# Side-chain swaps in a minibinder against a peptidase A2 protein

The target is a bacterial peptidase A2 domain-containing protein.

Target sequence: MQFIEHDGLIFIPITLGYNSKSYQVTDCILDTGSAGTIIDVDLIGFNPKIPGILKRLHGIGGHQDVVAQQVDFIKIENCRLENILVEFGDLKNSYGIKGILGTNLLRFMNFYLNFNQREIEFFFNE

Starting minibinder: MSMKVELKNPKDGIIILELPNGDLLLFPPEDSDDEDELTFVFPPDFTSPFLTPEEYEEFIEAAAEVGREQGWSVEREGNRLIMRR

A model of the two together, with the target as the first chain:
Amino acid sequence: MQFIEHDGLIFIPITLGYNSKSYQVTDCILDTGSAGTIIDVDLIGFNPKIPGILKRLHGIGGHQDVVAQQVDFIKIENCRLENILVEFGDLKNSYGIKGILGTNLLRFMNFYLNFNQREIEFFFNE
Amino acid sequence: MSMKVELKNPKDGIIILELPNGDLLLFPPEDSDDEDELTFVFPPDFTSPFLTPEEYEEFIEAAAEVGREQGWSVEREGNRLIMRR
């Protein structure tokens, strides 16, 4: 698939299945340096009745609380992943970044990056 | 493994488990039109990264005891606690 490169960041679209609804999230960065996956809470109808984890993040601009929940699925190109924990947080001041795809998600795939062609290709691990 | 379990918000209820690292597992009750009944579900697939099977059973029994200490009649059905008053 084609990716968008902006300010040295790789943007790819995903489909998020959450609370029996499907969302197109087009401005997600591929971030192998992040352990967790974060989606902007304003993009979805957050359901506080789903069990979750209140996490207090230290040392990132002070104290920040996020709620993590298991989503129905994440789909990248033709790769569908289930049982992914997603942190829902406020990304309003993140220069148009709507999601951060971290290693808790990326570890289940192999992918090739071609910066000359701005192409990325995903493969499932078996 | 000291578990700190709370039942908060007397009207709607929420069961909270504090993990050793300070993260809080949150278990809101299922929707109900009966103010005198709270049903909590503890999905094993959600809890298994944080709790051994033994800790999972200990947690549910601790949650039941907290409910009883607050005046609830508590019944357990598998991975569910049903609290009535």

All structures and effects on binding described here are computed predictions, not measurements.

## Round 1: P49E

Binder P49, in helix 1, has no steady target contact. With glutamate there, the design ranks higher and becomes the current lead. E49 grazes target Q70 and N83, while binder F46 leaves target I53 and lies against Q70 and L85. Replacing proline may let the helix settle differently.

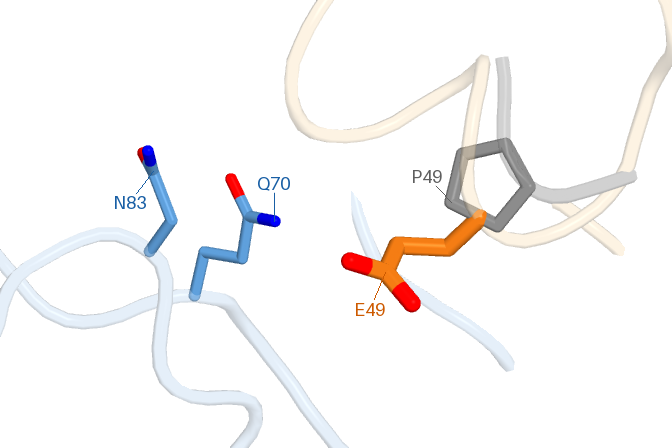
P49E beside target Q70 and N83, with the old side chain gray, the new one orange and target residues blue. The close-ups each come from a single predicted structure, whose polar contacts are dashed; the text follows the consensus of the predictions, so the two can differ.

## Round 2: L26V+P28Y+F46W

In binder strand 3, L26 pairs backbones with target G52 and touches L54, while P28 rests on target K49. Binder F46 contacts target P51, G52, Q70 and L85. The variant ranks far lower than the current lead and has no reliable placement. The larger rings may crowd the interface.

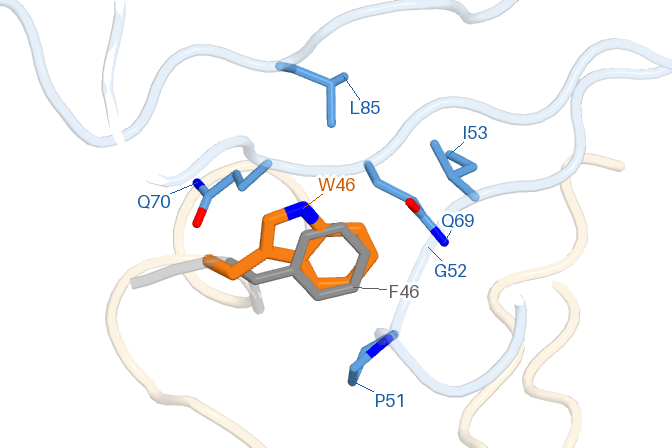
F46W overlaid on the earlier pose, near target P51, G52, Q70 and L85.

## Round 3: L26M+P28S+D45I

Binder L26 and P28 meet target G52, L54 and K49, and binder D45 makes a backbone hydrogen bond to target Q70. These swaps rank far lower, leaving the pose uncertain. Serine may loosen the strand, though its effect is not isolated.

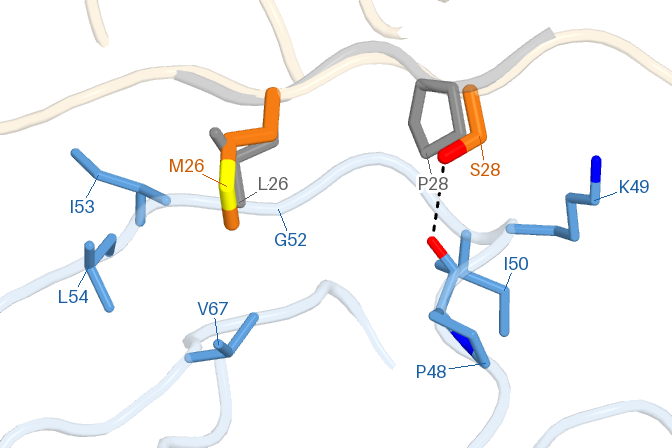
L26M+P28S near target K49, G52 and L54.

## Round 4: L19W+D23Y+L25H+D45E

Binder D23, L25 and, lightly, L19 touch target I53. D23 also meets target K55, and binder D45 bonds to target Q70. The ranking falls steeply. The binder relocates, putting Y23 against target K75, N78 and R80, and H25 against R80. Bulky rings may fit poorly around I53.

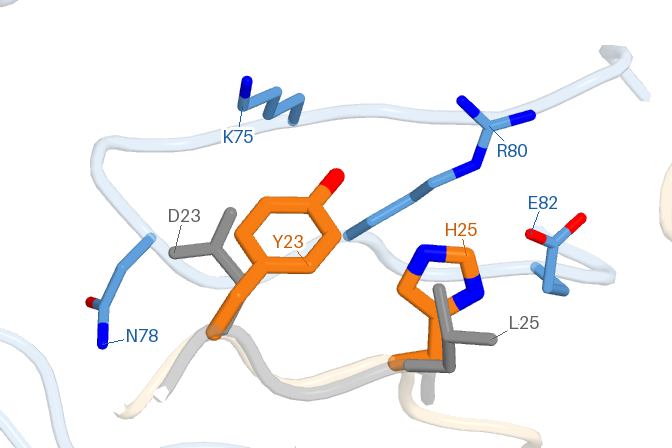
D23Y+L25H near target K75, N78 and R80, with the old binder overlaid on the new pose.

## Round 5: L19I+L25E+F46Y

Binder L19 and L25 adjoin target I53, while F46 covers the target patch around P51 and L85. This combination ranks much lower. In a changed pose, E25 pairs backbones with target L54 and forms a salt bridge with R56, and Y46 meets target I53, A68 and L85. A charge probably suits the nonpolar I53 surface less than leucine does.

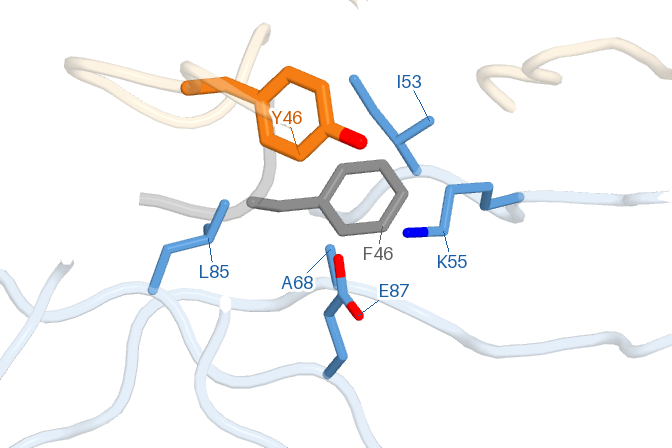
F46Y near target I53, A68 and L85, with the old binder overlaid on the new pose.

## Round 6: L24F+L25F+F46Y+F50W

Binder L24 pairs backbones with target L54, L25 and F50 lean on target I53, and F46 covers the target's P51 patch. The result ranks far below the current lead. F24 now pairs with target N78 and R80, F25 and W50 lie by target R80, and Y46 hydrogen-bonds to target E82. The added bulk may exceed what the original site accommodates.

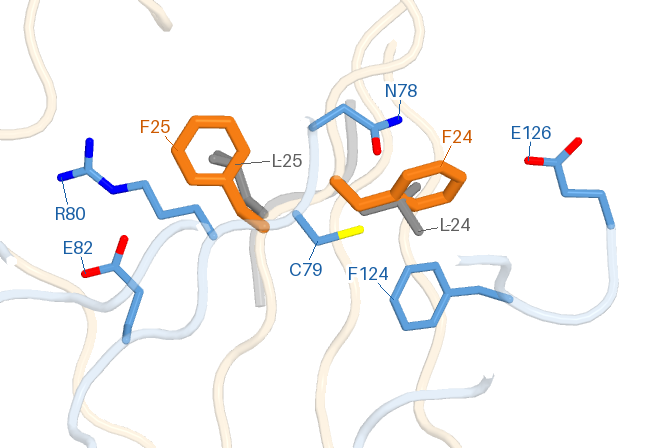
L24F+L25F near target N78, C79, R80 and F124, with the old binder overlaid on the new pose.

## Round 7: L19I+L25Y+F27L+P28G

Binder L19 and L25 sit by target I53, F27 on target P51, and P28 on target K49. The design ranks far lower, and no dependable pose emerges. Losing both an aromatic contact and proline's rigidity could be responsible.

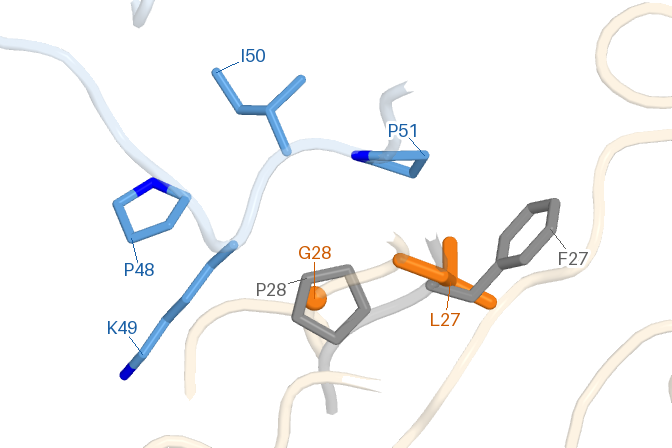
F27L+P28G near target K49 and P51.

## Round 8: L24G

Binder L24 meets target L54 through both backbone hydrogen bonding and side-chain packing. Glycine ranks much lower. The backbone pairing survives, but the packing disappears. Binder D45 also loses its bond to target Q70, and F46 shifts its packing from target Q70 to I53. Leucine likely provides nonpolar cover and steadies the strand.

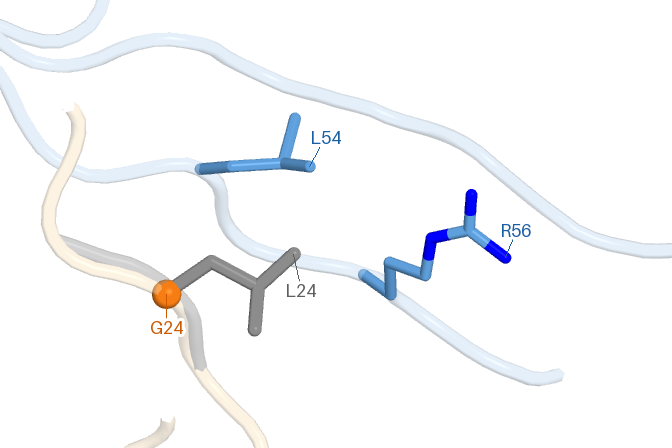
L24G beside target L54 and R56.

## Round 9: L19F

Binder L19, in strand 2, only brushes target I53. This swap drops the design far down the ranking. F19 brushes I53 too, so the contacts do not explain the loss.

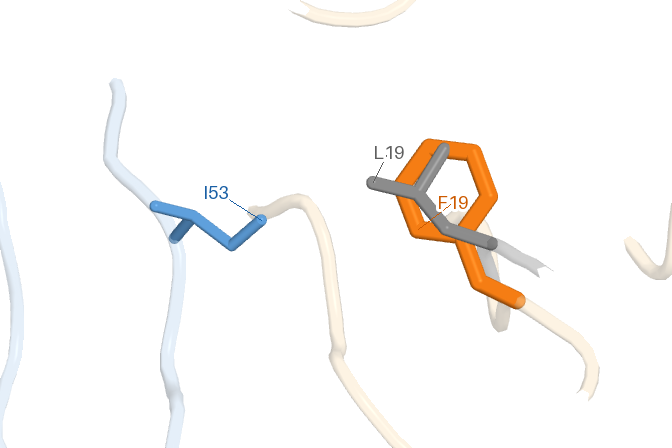
L19F beside target I53.

## Round 10: D23Y+F27L+D45R+E49R

Binder D23 touches target I53 and K55, and F27 touches target P51. Binder D45 bonds to target Q70, which E49 grazes along with N83. Together the swaps rank far lower, without a trustworthy pose. Removing three acids and adding two arginines may be unfavorable at a site bearing target K49, K55 and R56.

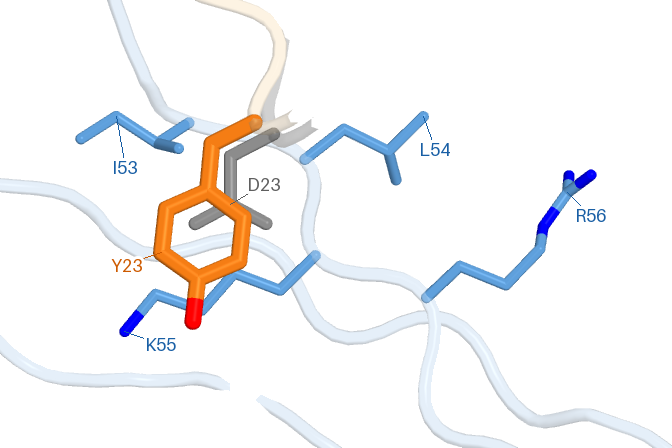
D23Y near target I53 and K55.

## Round 11: D23R+P43H+D45E+F46D

Binder D23 lies against target I53 and K55, P43 and F46 share target P51, and D45 and F46 bond to target Q70. A much lower rank follows, and the binder cannot be placed reliably. Plausible causes include aspartate on a largely nonpolar patch and arginine beside K55.

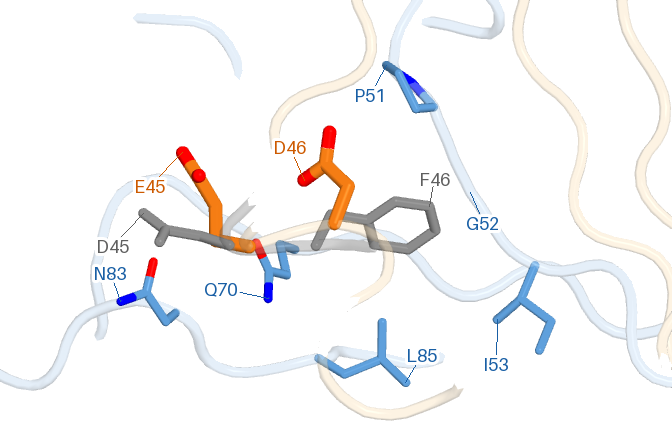
D45E+F46D overlaid on the earlier pose, near target P51, Q70, N83 and L85.

## Round 12: L26H+P28Q+V41I+E49K

Binder L26 and P28 line target G52, L54 and K49. Binder V41 skims target P51, and E49 skims target Q70 and N83. The variant ranks far lower, with its position unresolved. The polar replacements may disrupt strand 3, but no single swap can be blamed.

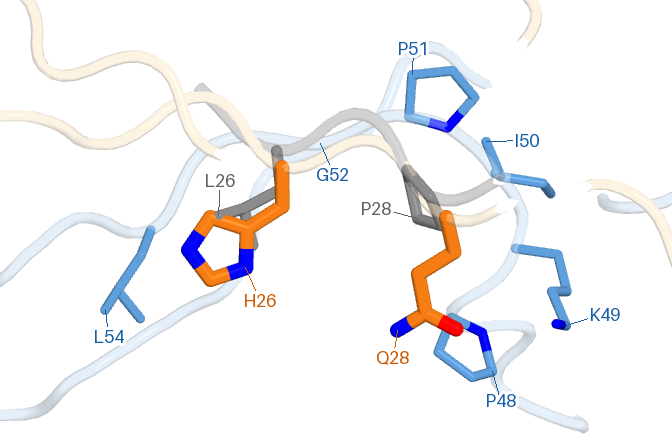
L26H+P28Q near target K49, G52 and L54.

## Round 13: P29A+D45P+Y56H

Binder P29 and D45 make backbone hydrogen bonds to target K49 and Q70 respectively, while Y56, in binder helix 2, has no steady target contact. This set ranks higher and is carried forward. A29 and P45 keep both bonds, as fits contacts made through the backbone. Proline may stiffen the start of helix 1, although any of the swaps could supply the gain.

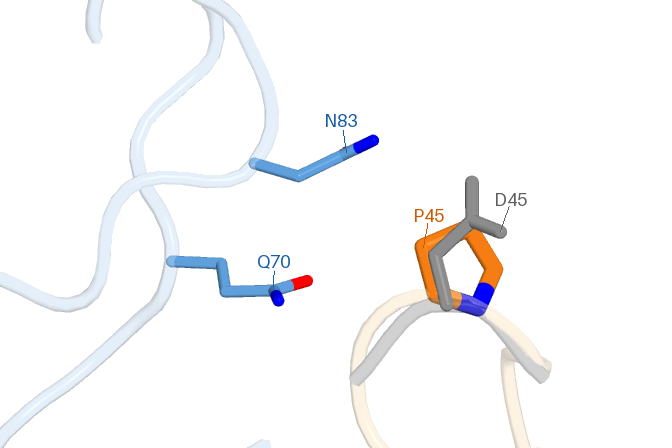
D45P beside target Q70 and N83.

## Round 14: M1S+E37V+F59L+E77Q

Binder M1 (the N-terminus), E37 (strand 4), F59 (helix 2) and E77 (strand 5) make no lasting target contact. Ranking higher, the variant takes over as the current lead. The replacements also stay clear of the target, so any benefit may come through the binder's own fold.

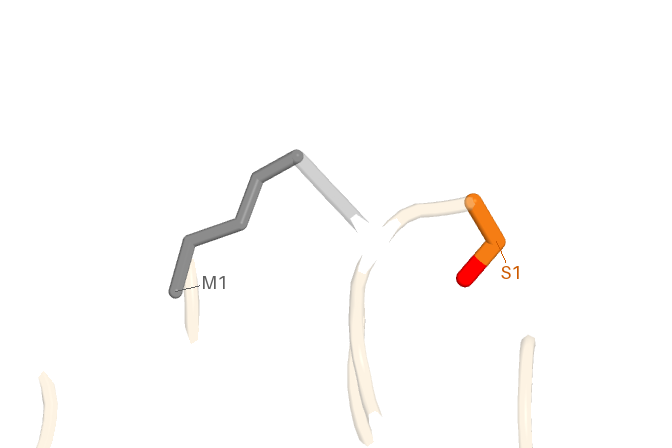
M1S with the old binder overlaid on the new pose and no target residue close enough to draw.

## Round 15: D12K+F27R+F46V

Binder D12, in a loop, grazes target K49. Binder F27 and F46 share target P51, with F46 also reaching target G52, Q70 and L85. The design ranks far below the current lead and lacks a convincing pose. Taking both rings off P51 probably hurts, as may positive charge near K49.

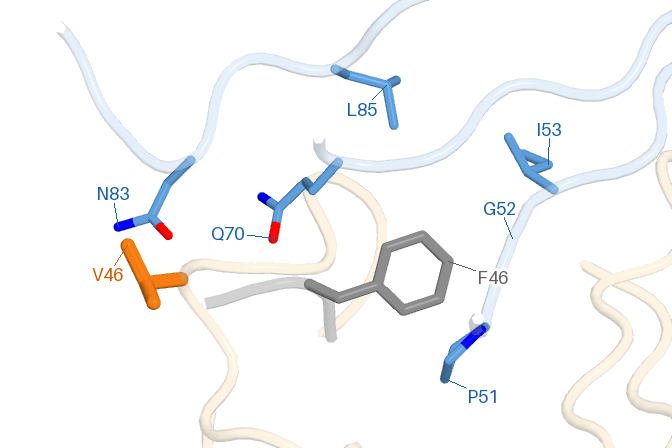
F46V overlaid on the earlier pose, near target P51, G52, Q70 and L85.

## Round 16: P28V

Binder P28 ends strand 3 against target K49. Valine ranks far lower, with no clear placement. Since it is similar in size and also nonpolar, proline's ring and backbone constraint likely matter. That fits the earlier losses involving tyrosine, serine, glycine and glutamine here.

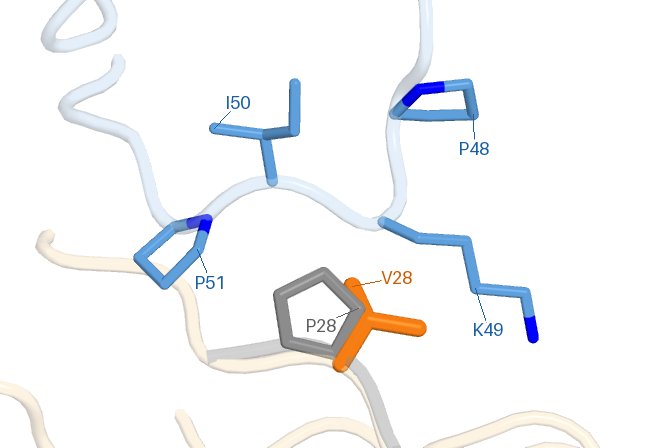
P28V near target P48, K49, I50 and P51.

## Round 17: L25W+A29Y+E49M+F50N

Binder L25 and F50 cover target I53, and F50 also touches target L85. Binder A29 bonds to target K49, while E49 brushes target Q70 and N83. The ranking drops sharply and the pose becomes uncertain. Tryptophan may crowd I53 while asparagine removes nonpolar cover.

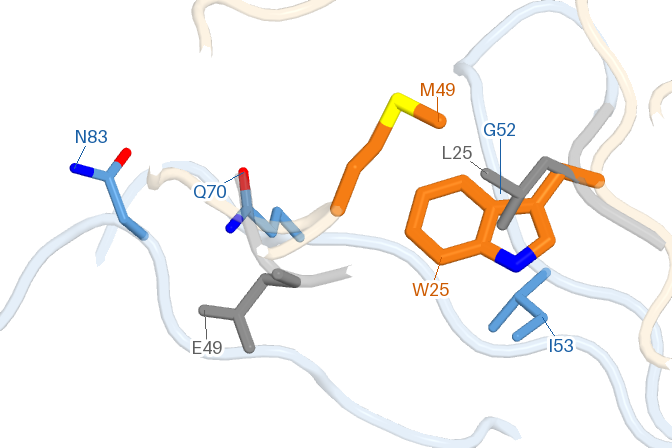
L25W+E49M overlaid on the earlier pose, near target I53, Q70 and N83.

## Round 18: D31Y

Binder D31, in the loop after strand 3, forms a salt bridge with target K49. With tyrosine the design ranks far lower, and no reliable complex is predicted. A neutral ring cannot replace the charge pair, which probably anchors this loop.

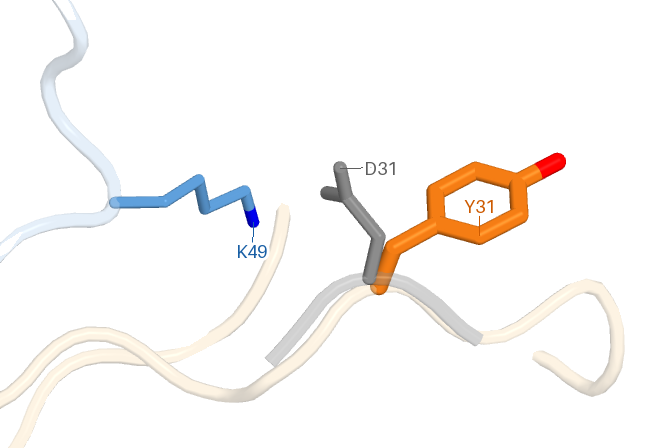
D31Y beside target K49.

## The final design

The best design comes from round 14 and carries M1S+P29A+E37V+D45P+P49E+Y56H+F59L+E77Q. It ranks far higher than the start, with a confidently predicted interface.

Final sequence: SSMKVELKNPKDGIIILELPNGDLLLFPAEDSDDEDVLTFVFPPPFTSEFLTPEEHEELIEAAAEVGREQGWSVERQGNRLIMRR

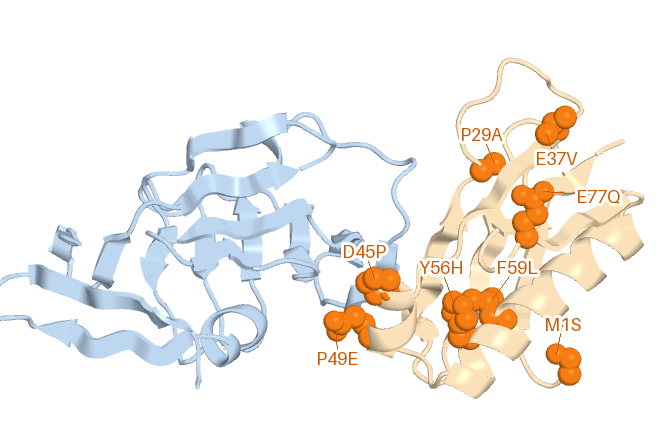
The final complex, with the target pale blue, the binder pale orange and side chains that differ from the start as orange spheres.

## What this target wants from a binder

The predictions favor a binder strand that pairs with target L54 and G52 through the backbones of L24 and L26. Nonpolar side chains support it: binder L24 on target L54, L25 on target I53, and F27 and P43 on target P51. Around target K49, they favor proline at binder position 28, a backbone hydrogen bond from 29 and an acid at 31.

Binder helix 1 completes the modelled interface. F46 spans target P51, G52, Q70 and L85, F50 covers target I53 and L85, and the backbones of 45 and 46 bond to Q70. Glutamate is preferred over proline at binder position 49.

The clearest swaps to avoid are L19F, L24G, P28V and D31Y, each of which ranks far lower alone. Less certainly, because the evidence comes from combined swaps, the predictions disfavor bulkier or charged residues at binder position 25, replacing the interface phenylalanines, and adding positive charge near the target's lysines.